# Fitting a minibinder to a Bacillus repair endonuclease

How does one small protein hold on to a surface that is both oily and charged? Our site, on a nucleotide excision repair endonuclease from Bacillus, mixes hydrophobic side chains that favor burial with lysines, arginines and acids that need water or a polar partner. Every structure and binding outcome here comes from computation, not measurement.

The target: MSIKIEIPQMIFSFKKGELHNIPHRSGIYIIFGCNDDVLYVGKAKELRGRVKGHFAGTTSLKDVAHNFYEVSGFFCDDETERDIYETYIINILKPKLNIEKAYTYKTSRFDDVFLSEEAKQRSLEKLKRIDESMDQFGL

The starting binder, 74 residues in three helices: SQLDNYIERLYSLIMLAKEEVEKMPIDEEYKNDFRNFIKEYEDFMKSGDPTMSKFKSFFNTFKAHLDIFMDLLQ

Here is the predicted structure of the unmutated complex.
Amino acid sequence: MSIKIEIPQMIFSFKKGELHNIPHRSGIYIIFGCNDDVLYVGKAKELRGRVKGHFAGTTSLKDVAHNFYEVSGFFCDDETERDIYETYIINILKPKLNIEKAYTYKTSRFDDVFLSEEAKQRSLEKLKRIDESMDQFGL
Amino acid sequence: SQLDNYIERLYSLIMLAKEEVEKMPIDEEYKNDFRNFIKEYEDFMKSGDPTMSKFKSFFNTFKAHLDIFMDLLQ
């Protein structure tokens, strides 16, 4: 590779069970296995939700999520820069899962609908009621 | 059967969550993951041999989706 990009220092590093400490920020994340194996590199507009999803088995990585041990990363607010960093870091580190899966980039679109604090609380309350109804299964 | 009742009750909750999630101003990635989950659950409902073990797996995955959605609103 003839292009060399200065990669930012890792700003955060969290283990499974500590993922609630990931800030609600945009950036790049690197998922590691228990022996510091580099398993997956990704980008996210919302790091916390994306990484928690991977570890919880809600994404396309669900079949290998049991191997995930730790995540590190850095913040990057610009969408184009996130694309550049992700591509570059994948080609430098050659993470096991990115090589085995077709790279699929999806540009997230935020609808122009502005969600007020009141509307957020109503949505949260509805989801909490659903979650409480699940507890009534006694499982 | 009780398992059939559980399967239908959970589906009702999944559809209520879908209605709410689709209007939330969150990354399309989260909505796509949930849509894929819904399709897998619907395929499970159509299977000829559902088990409580498979149901519990879907139940726990739905809880994981809900936890993420609620966290995104905080």

The binder's first and third helices lie against a target helix bearing Leu127, Ile130 and Met134, and against Phe137 just beyond it. Its second helix faces the target's Arg50 and Lys62. Each candidate carries a few swaps in the binder and is compared with the incumbent, the best design so far.

## P25S/A64P/D71L

Before I order P25S/A64P/D71L, does it hurt binding? Yes, predicted binding suffers. Binder Asp71 pairs with the target's Arg48 and Lys52, which leucine cannot do, and proline at 64 may disrupt the third helix. Pro25 also gives up its place against target Leu115. No reliable complex emerges, so these explanations are inferences.

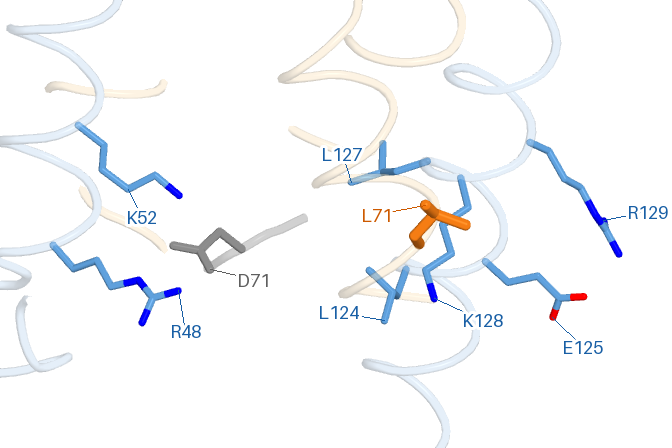
D71L laid onto the earlier pose near target Arg48 and Lys52, with the old side chain gray, the new one orange and target residues blue. Throughout, dashed lines are the polar contacts of just the one model drawn; the text goes by what most predictions agree on, which may be fewer bonds.

## L13F/F62W

Would L13F/F62W give me a better binder? No, a worse one is predicted. Binder Leu13 and Phe62 both rest on the target's Ile130 and Met134. Enlarging both may overcrowd that shared space, though there is no trustworthy pose to check.

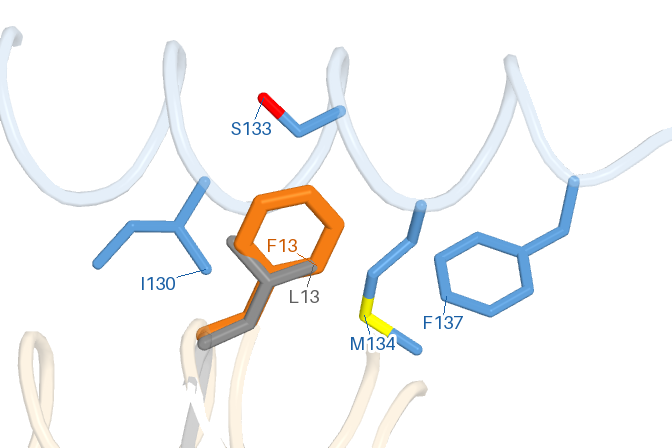
L13F laid onto the earlier pose beside target Ile130, Ser133, Met134 and Phe137.

## E40L/F55R

What does E40L/F55R do to complex formation? It is predicted to be disfavored. Leucine cannot keep binder Glu40's salt bridge to target Lys62, and arginine brings charge where Phe55 covers the target's Phe137 and Leu139. The candidate finds no convincing pose, and either mismatch could be responsible.

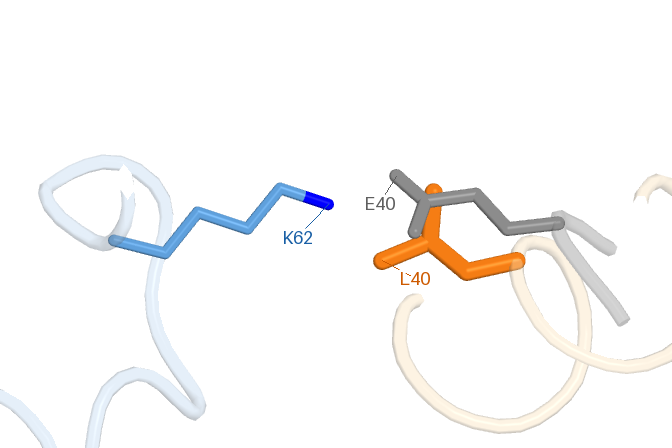
E40L laid onto the earlier pose near target Lys62.

## L13F/L66R

Does L13F/L66R hurt binding? Yes, the prediction is weaker binding. Binder Leu66 lies against the target's Ile130 and Asp131. Arginine might pair with that acid, but would bring charge to the isoleucine, which Leu13 also touches. The placement is again uncertain, and Phe13 has not been tested alone.

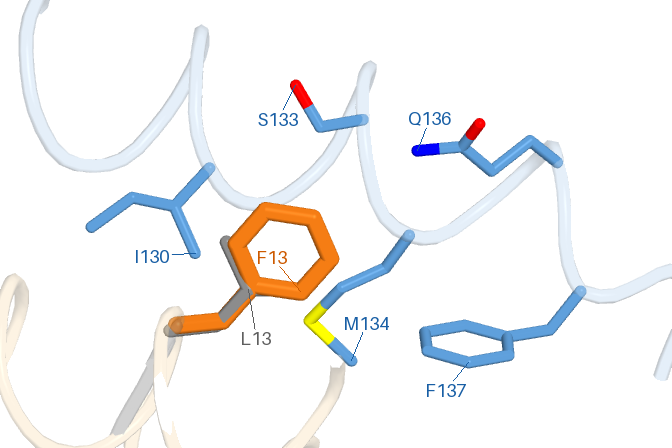
L13F with target Ile130, Ser133, Met134 and Phe137.

## Y6D/H65F

Would ordering Y6D/H65F improve on what I have? Yes, a better binder is predicted. Binder position 6 still touches target Phe137, position 65 still touches target Thr58, and binder Lys56 now reaches target Leu139. Phenylalanine may cover the threonine's methyl group better than histidine does, but the credit cannot be divided. Both swaps enter the incumbent.

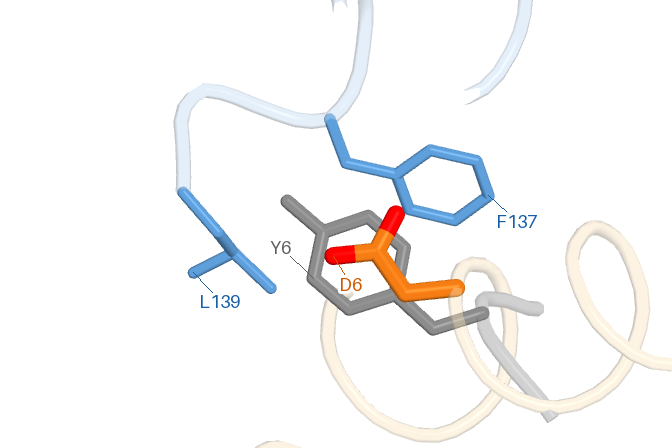
Y6D beside target Phe137 and Leu139.

## F65M/Q74E

How does F65M/Q74E affect complex formation? It is predicted to become less favorable. Methionine still meets target Thr58, but binder Ile68 shifts from that residue to target Gly49. Position 74 merely grazes the target, at Leu124 before and His24 after. Perhaps a flexible chain supports this region less well than a ring.

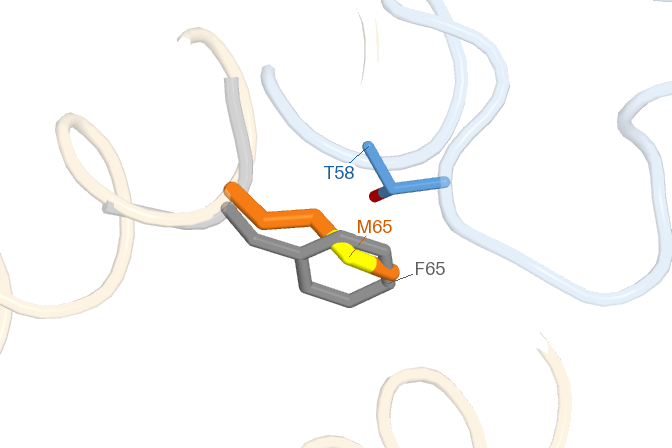
F65M beside target Thr58.

## D33N/F65Y

Before D33N/F65Y goes on the order sheet, does it cost any binding? No, it is predicted to be essentially neutral. Yet binder position 33 loses its salt bridge to target Arg50, position 65 no longer holds target Thr58, and binder Tyr30 loses a hydrogen bond to the backbone of target Glu46. The contacts do not explain the tie, and the incumbent stays.

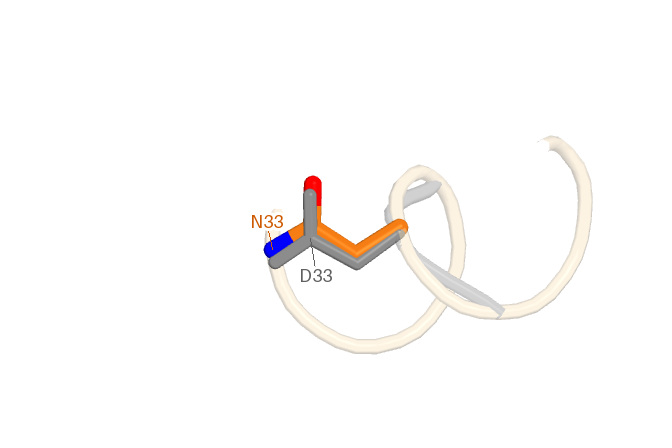
D33N with the old binder laid onto the new pose and no target residue close enough to draw.

## D6Y/L72F

Would D6Y/L72F make a better binder? No, the prediction is a worse one, bound in a different pose. The restored Tyr6 leaves target Phe137 for the target's Asp78, Thr80, Glu81 and Ile84, while Phe72 loses leucine's contact with target Glu46. Since Tyr6 suits the original pose in the starting design, the bulkier residue at 72 is a plausible suspect.

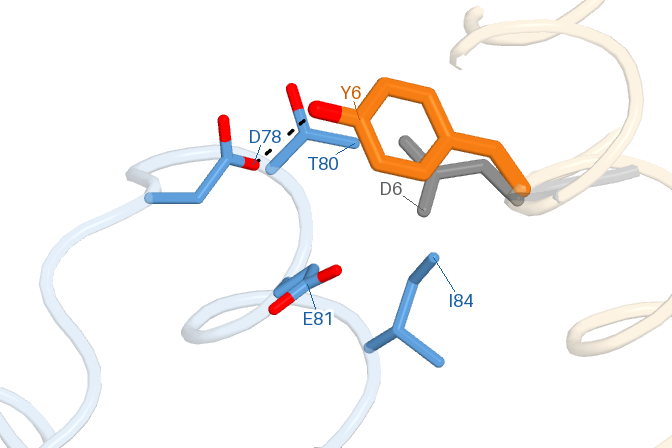
D6Y near target Asp78, Thr80, Glu81 and Ile84, with the old binder laid onto the new pose.

## P25D/Y30H/P50K

What do you expect of P25D/Y30H/P50K? Complex formation is predicted to be strongly disfavored. In the incumbent, Pro25 touches the target's Val113 and Leu115, and Tyr30 hydrogen-bonds to the target backbone at Glu46 and Arg50. Binder Pro50 makes no lasting contact but may shape its own loop. Without a dependable pose, we cannot say which change matters.

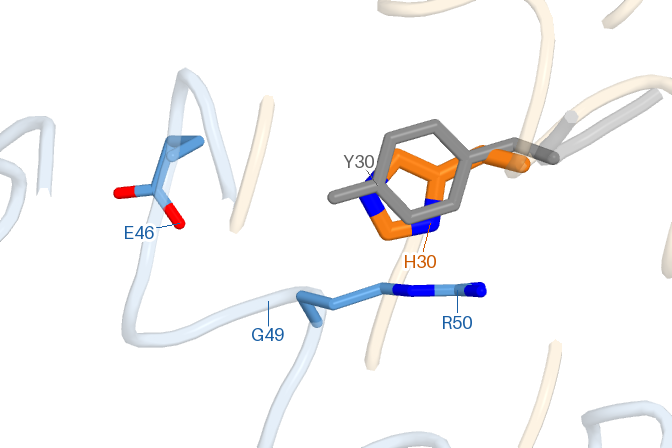
Y30H with target Glu46, Gly49 and Arg50.

## F69W/M70R

Does F69W/M70R hurt binding? Yes, predicted binding suffers badly. Binder Met70 spreads across the target's Leu124, Leu127, Lys128 and Asp131, while Phe69 only brushes Leu127. Arginine would put charge beside two leucines and a lysine, and tryptophan may crowd the binder's own helices. No credible complex is available to confirm either idea.

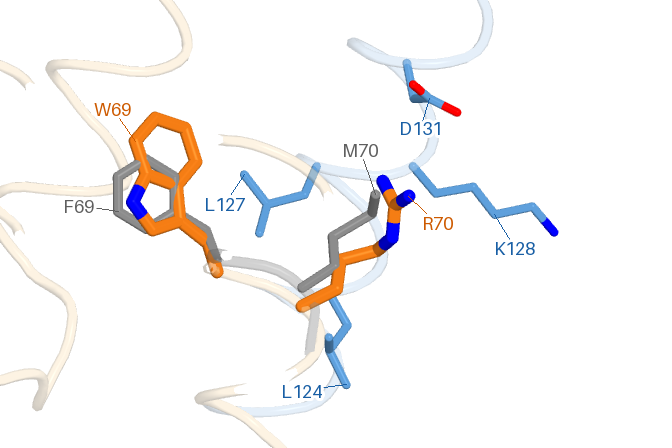
M70R and F69W with target Leu124, Leu127, Lys128 and Asp131.

## L16D/Y30H/L72V

Would I get a better binder from L16D/Y30H/L72V? Yes, a far better one is predicted. Asp16 still touches target Ile130, and Val72 still touches target Glu46. His30 stays against the target's Gly49 and Arg50, though without tyrosine's hydrogen bonds.

The gains lie in the binder's loop: Ile26 meets target Glu46, and Asp27 touches target Ala44 and hydrogen-bonds to the backbone of Lys45. Smaller side chains at 30 and 72 may let the loop settle closer. Y30H has now appeared in both a large loss and a large gain, so its companions matter. All three swaps are carried forward.

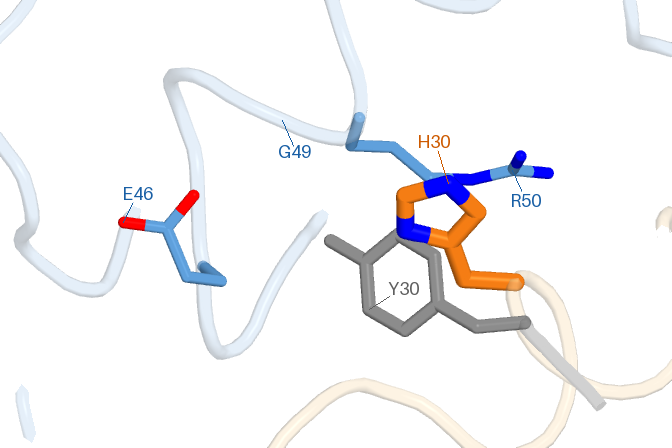
Y30H beside target Glu46, Gly49 and Arg50.

## L10M/K63M/I68D

What happens to complex formation with L10M/K63M/I68D? It is predicted to be much less favorable. Met10 keeps leucine's contact with target Phe137, and both new methionines touch target Met134. However, binder position 63 loses its salt bridge to target Asp131, and Asp68 abandons isoleucine's contacts with the target's Gly49 and Lys52. The new loop contacts vanish too, and these losses seem to outweigh the added packing.

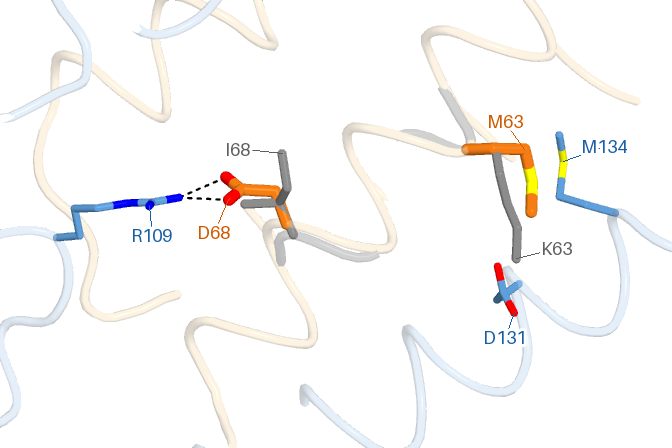
I68D and K63M near target Arg109, Asp131 and Met134, with the old binder laid onto the new pose.

## I26W/F65T

Before I order I26W/F65T, will binding suffer? Yes, severely, by prediction. Where Ile26 lies against target Glu46, tryptophan only skims Lys45, and the short threonine at 65 hardly reaches target Thr58. Both positions seem to lose their fit, and a new salt bridge from binder Lys63 to target Asp135 does not rescue the candidate.

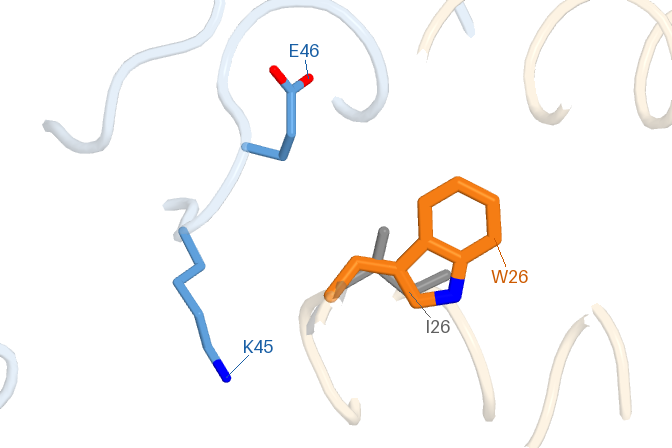
I26W beside target Lys45 and Glu46.

## M70W/V72R

Is M70W/V72R a route to a better binder? No, a far worse one is predicted. Arg72 gains a salt bridge to target Glu46, but binder Ile26 loses its contact there. Trp70 keeps the target's Leu124 and Lys128 while losing Leu127 and Asp131. A rigid ring probably follows this surface less well than methionine.

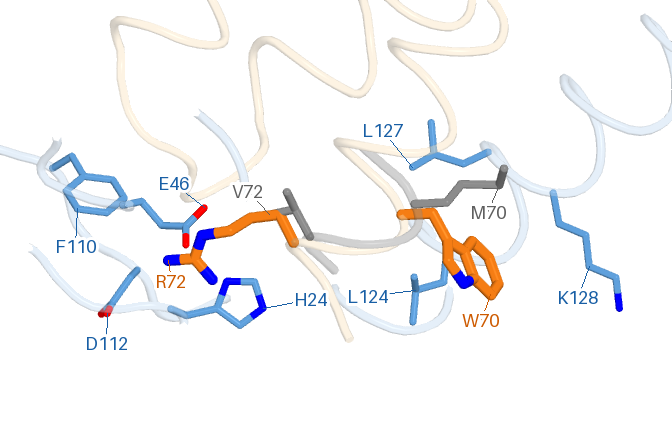
M70W and V72R with target Glu46, Leu124, Leu127 and Lys128.

## P25D/N32E

How does complex formation respond to P25D/N32E? It is predicted to be favored. Asp25 trades proline's contact with target Leu115 for a salt bridge to Lys45, and binder Glu29 switches partners from target Arg50 to Lys43. Position 32 has no stable contact before or after.

Acid facing lysine is a plausible reason. P25D also belongs to an earlier, much weaker candidate, so any benefit may depend on the loop's new position or on the accompanying swaps. This pair joins the incumbent.

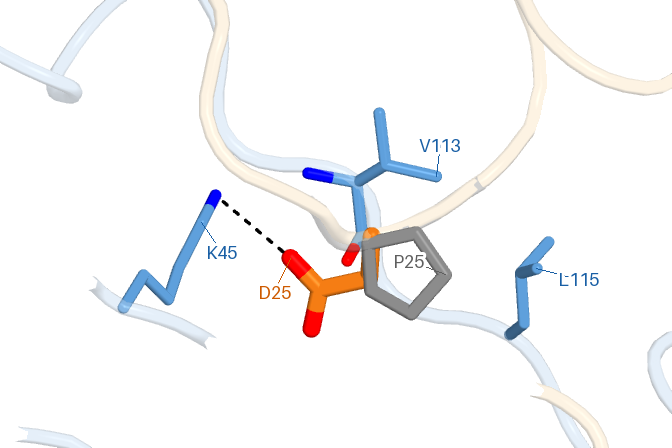
P25D near target Lys45, Val113 and Leu115.

## F62Y/F65Q

Does F62Y/F65Q damage binding? Yes, the predicted loss is large. Tyrosine adds a hydroxyl where binder Phe62 meets the target's Ile130 and Met134, and glutamine removes the ring beside target Thr58. Burying an unpaired polar group is costly, though with no well-defined pose this remains conjecture.

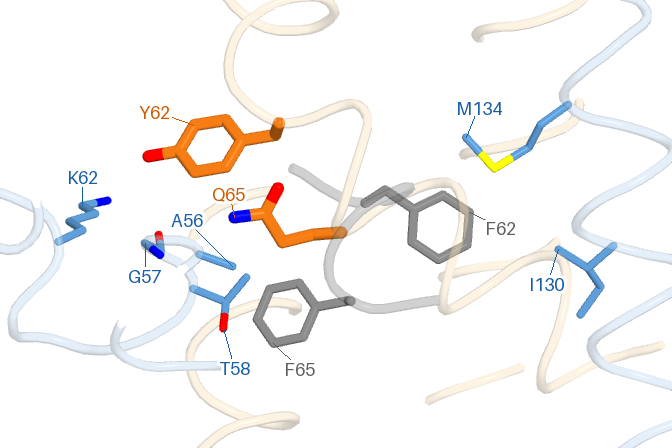
F62Y and F65Q laid onto the earlier pose near target Thr58, Ile130 and Met134.

## D6V/F65Q/M70F

Would ordering D6V/F65Q/M70F get me a better binder? No, it is predicted to be much worse. Val6 and Gln65 keep their target partners, Phe137 and Thr58. Phe70, however, retains only target Lys128 from methionine's broad footprint, and binder Leu13 slips off target Ile130. This echoes the tryptophan at 70, although Gln65 may share the blame.

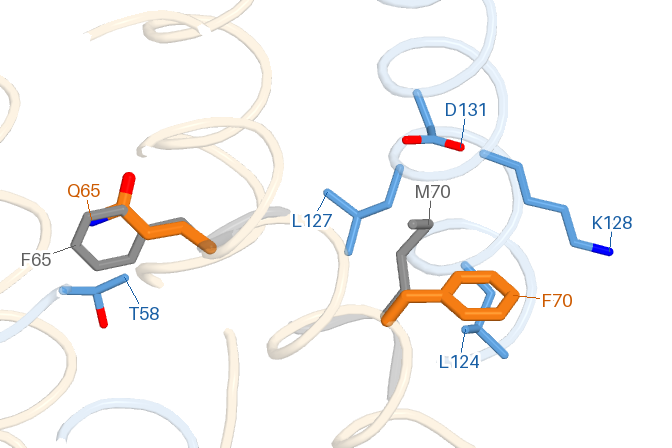
M70F and F65Q with target Thr58, Leu124, Leu127, Lys128 and Asp131.

## L10T/F59I

What is your forecast for L10T/F59I? Complex formation is predicted to be heavily disfavored. Binder Leu10 and Phe59 both touch target Phe137, and Phe59 also covers the target's Met134 and Leu139. Neither replacement keeps a consistent contact, and binder Arg9 and Leu13 lose Phe137 as well. The shorter side chains apparently cannot fill this space.

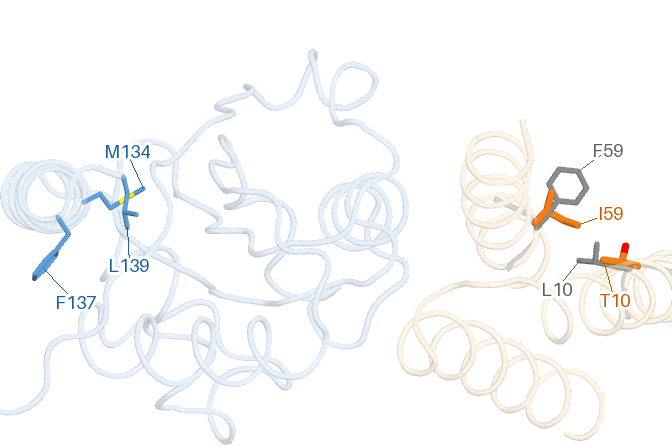
F59I and L10T near target Met134, Phe137 and Leu139.

## E20A/F55M

Before I order E20A/F55M, does it weaken binding? Yes, greatly, according to the prediction. Alanine forfeits binder Glu20's hydrogen bond to target Ser123 and its salt bridge to Lys126. Met55 keeps target Leu139 but loses Phe137. Binder Glu19 takes over the pairing with Lys126, seemingly too little compensation.

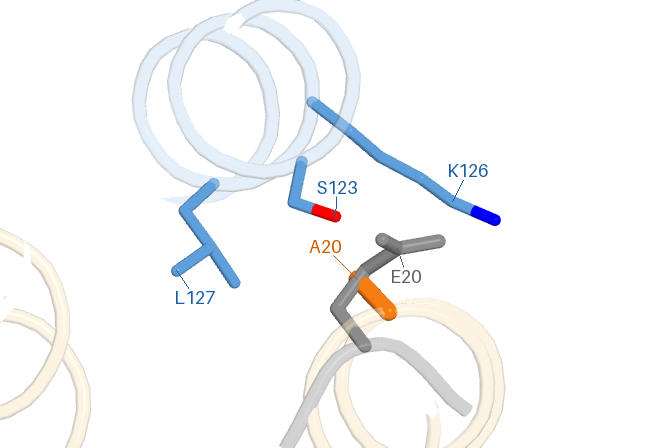
E20A beside target Ser123, Lys126 and Leu127.

## What this target wants from a binder

The best design is the incumbent carrying Y6D/L16D/P25D/Y30H/N32E/H65F/L72V. It is predicted to bind far better than the start, with a confidently modelled interface.

Its sequence: SQLDNDIERLYSLIMDAKEEVEKMDIDEEHKEDFRNFIKEYEDFMKSGDPTMSKFKSFFNTFKAFLDIFMDVLQ

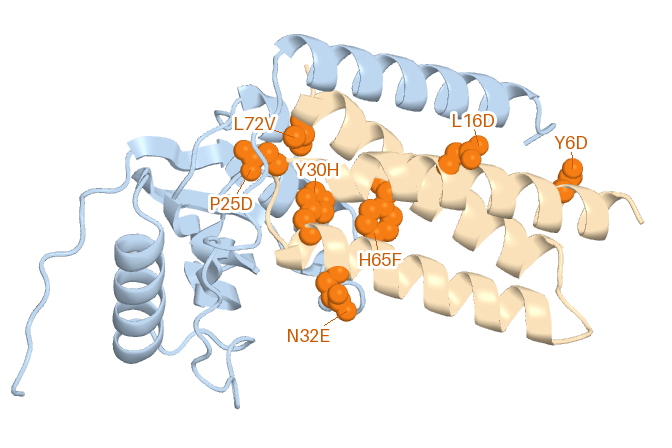
The final complex, with the target pale blue, the binder pale orange and side chains that differ from the start as orange spheres.

Because the swaps come in groups, the lessons for single positions are inferences. The predictions favor a closely fitted hydrophobic center: binder Leu10, Leu13, Phe55, Phe59, Phe62 and Leu66 over the target's Ile130, Met134, Phe137 and Leu139. They also favor flexible Met70 across the target's Leu124 and Leu127, and an aromatic ring at binder position 65, where phenylalanine meets target Thr58.

Around that center, they favor complementary charges. Binder Glu20 pairs with target Lys126, Asp25 with Lys45, Glu29 with Lys43, Glu40 with Lys62, Asp71 with Arg48 and Lys52, and Lys63 with Asp131. Binder Asp33's bridge to target Arg50 looks more dispensable. Near target Glu46, the preferred combination is compact His30 and Val72 with the Ile26 and Asp27 loop lying close.

The predictions discourage enlarging, shortening or charging the central hydrophobic side chains, placing rings at 70, and adding bulk at 26 or 72. In these models, an extra salt bridge does not make up for lost packing.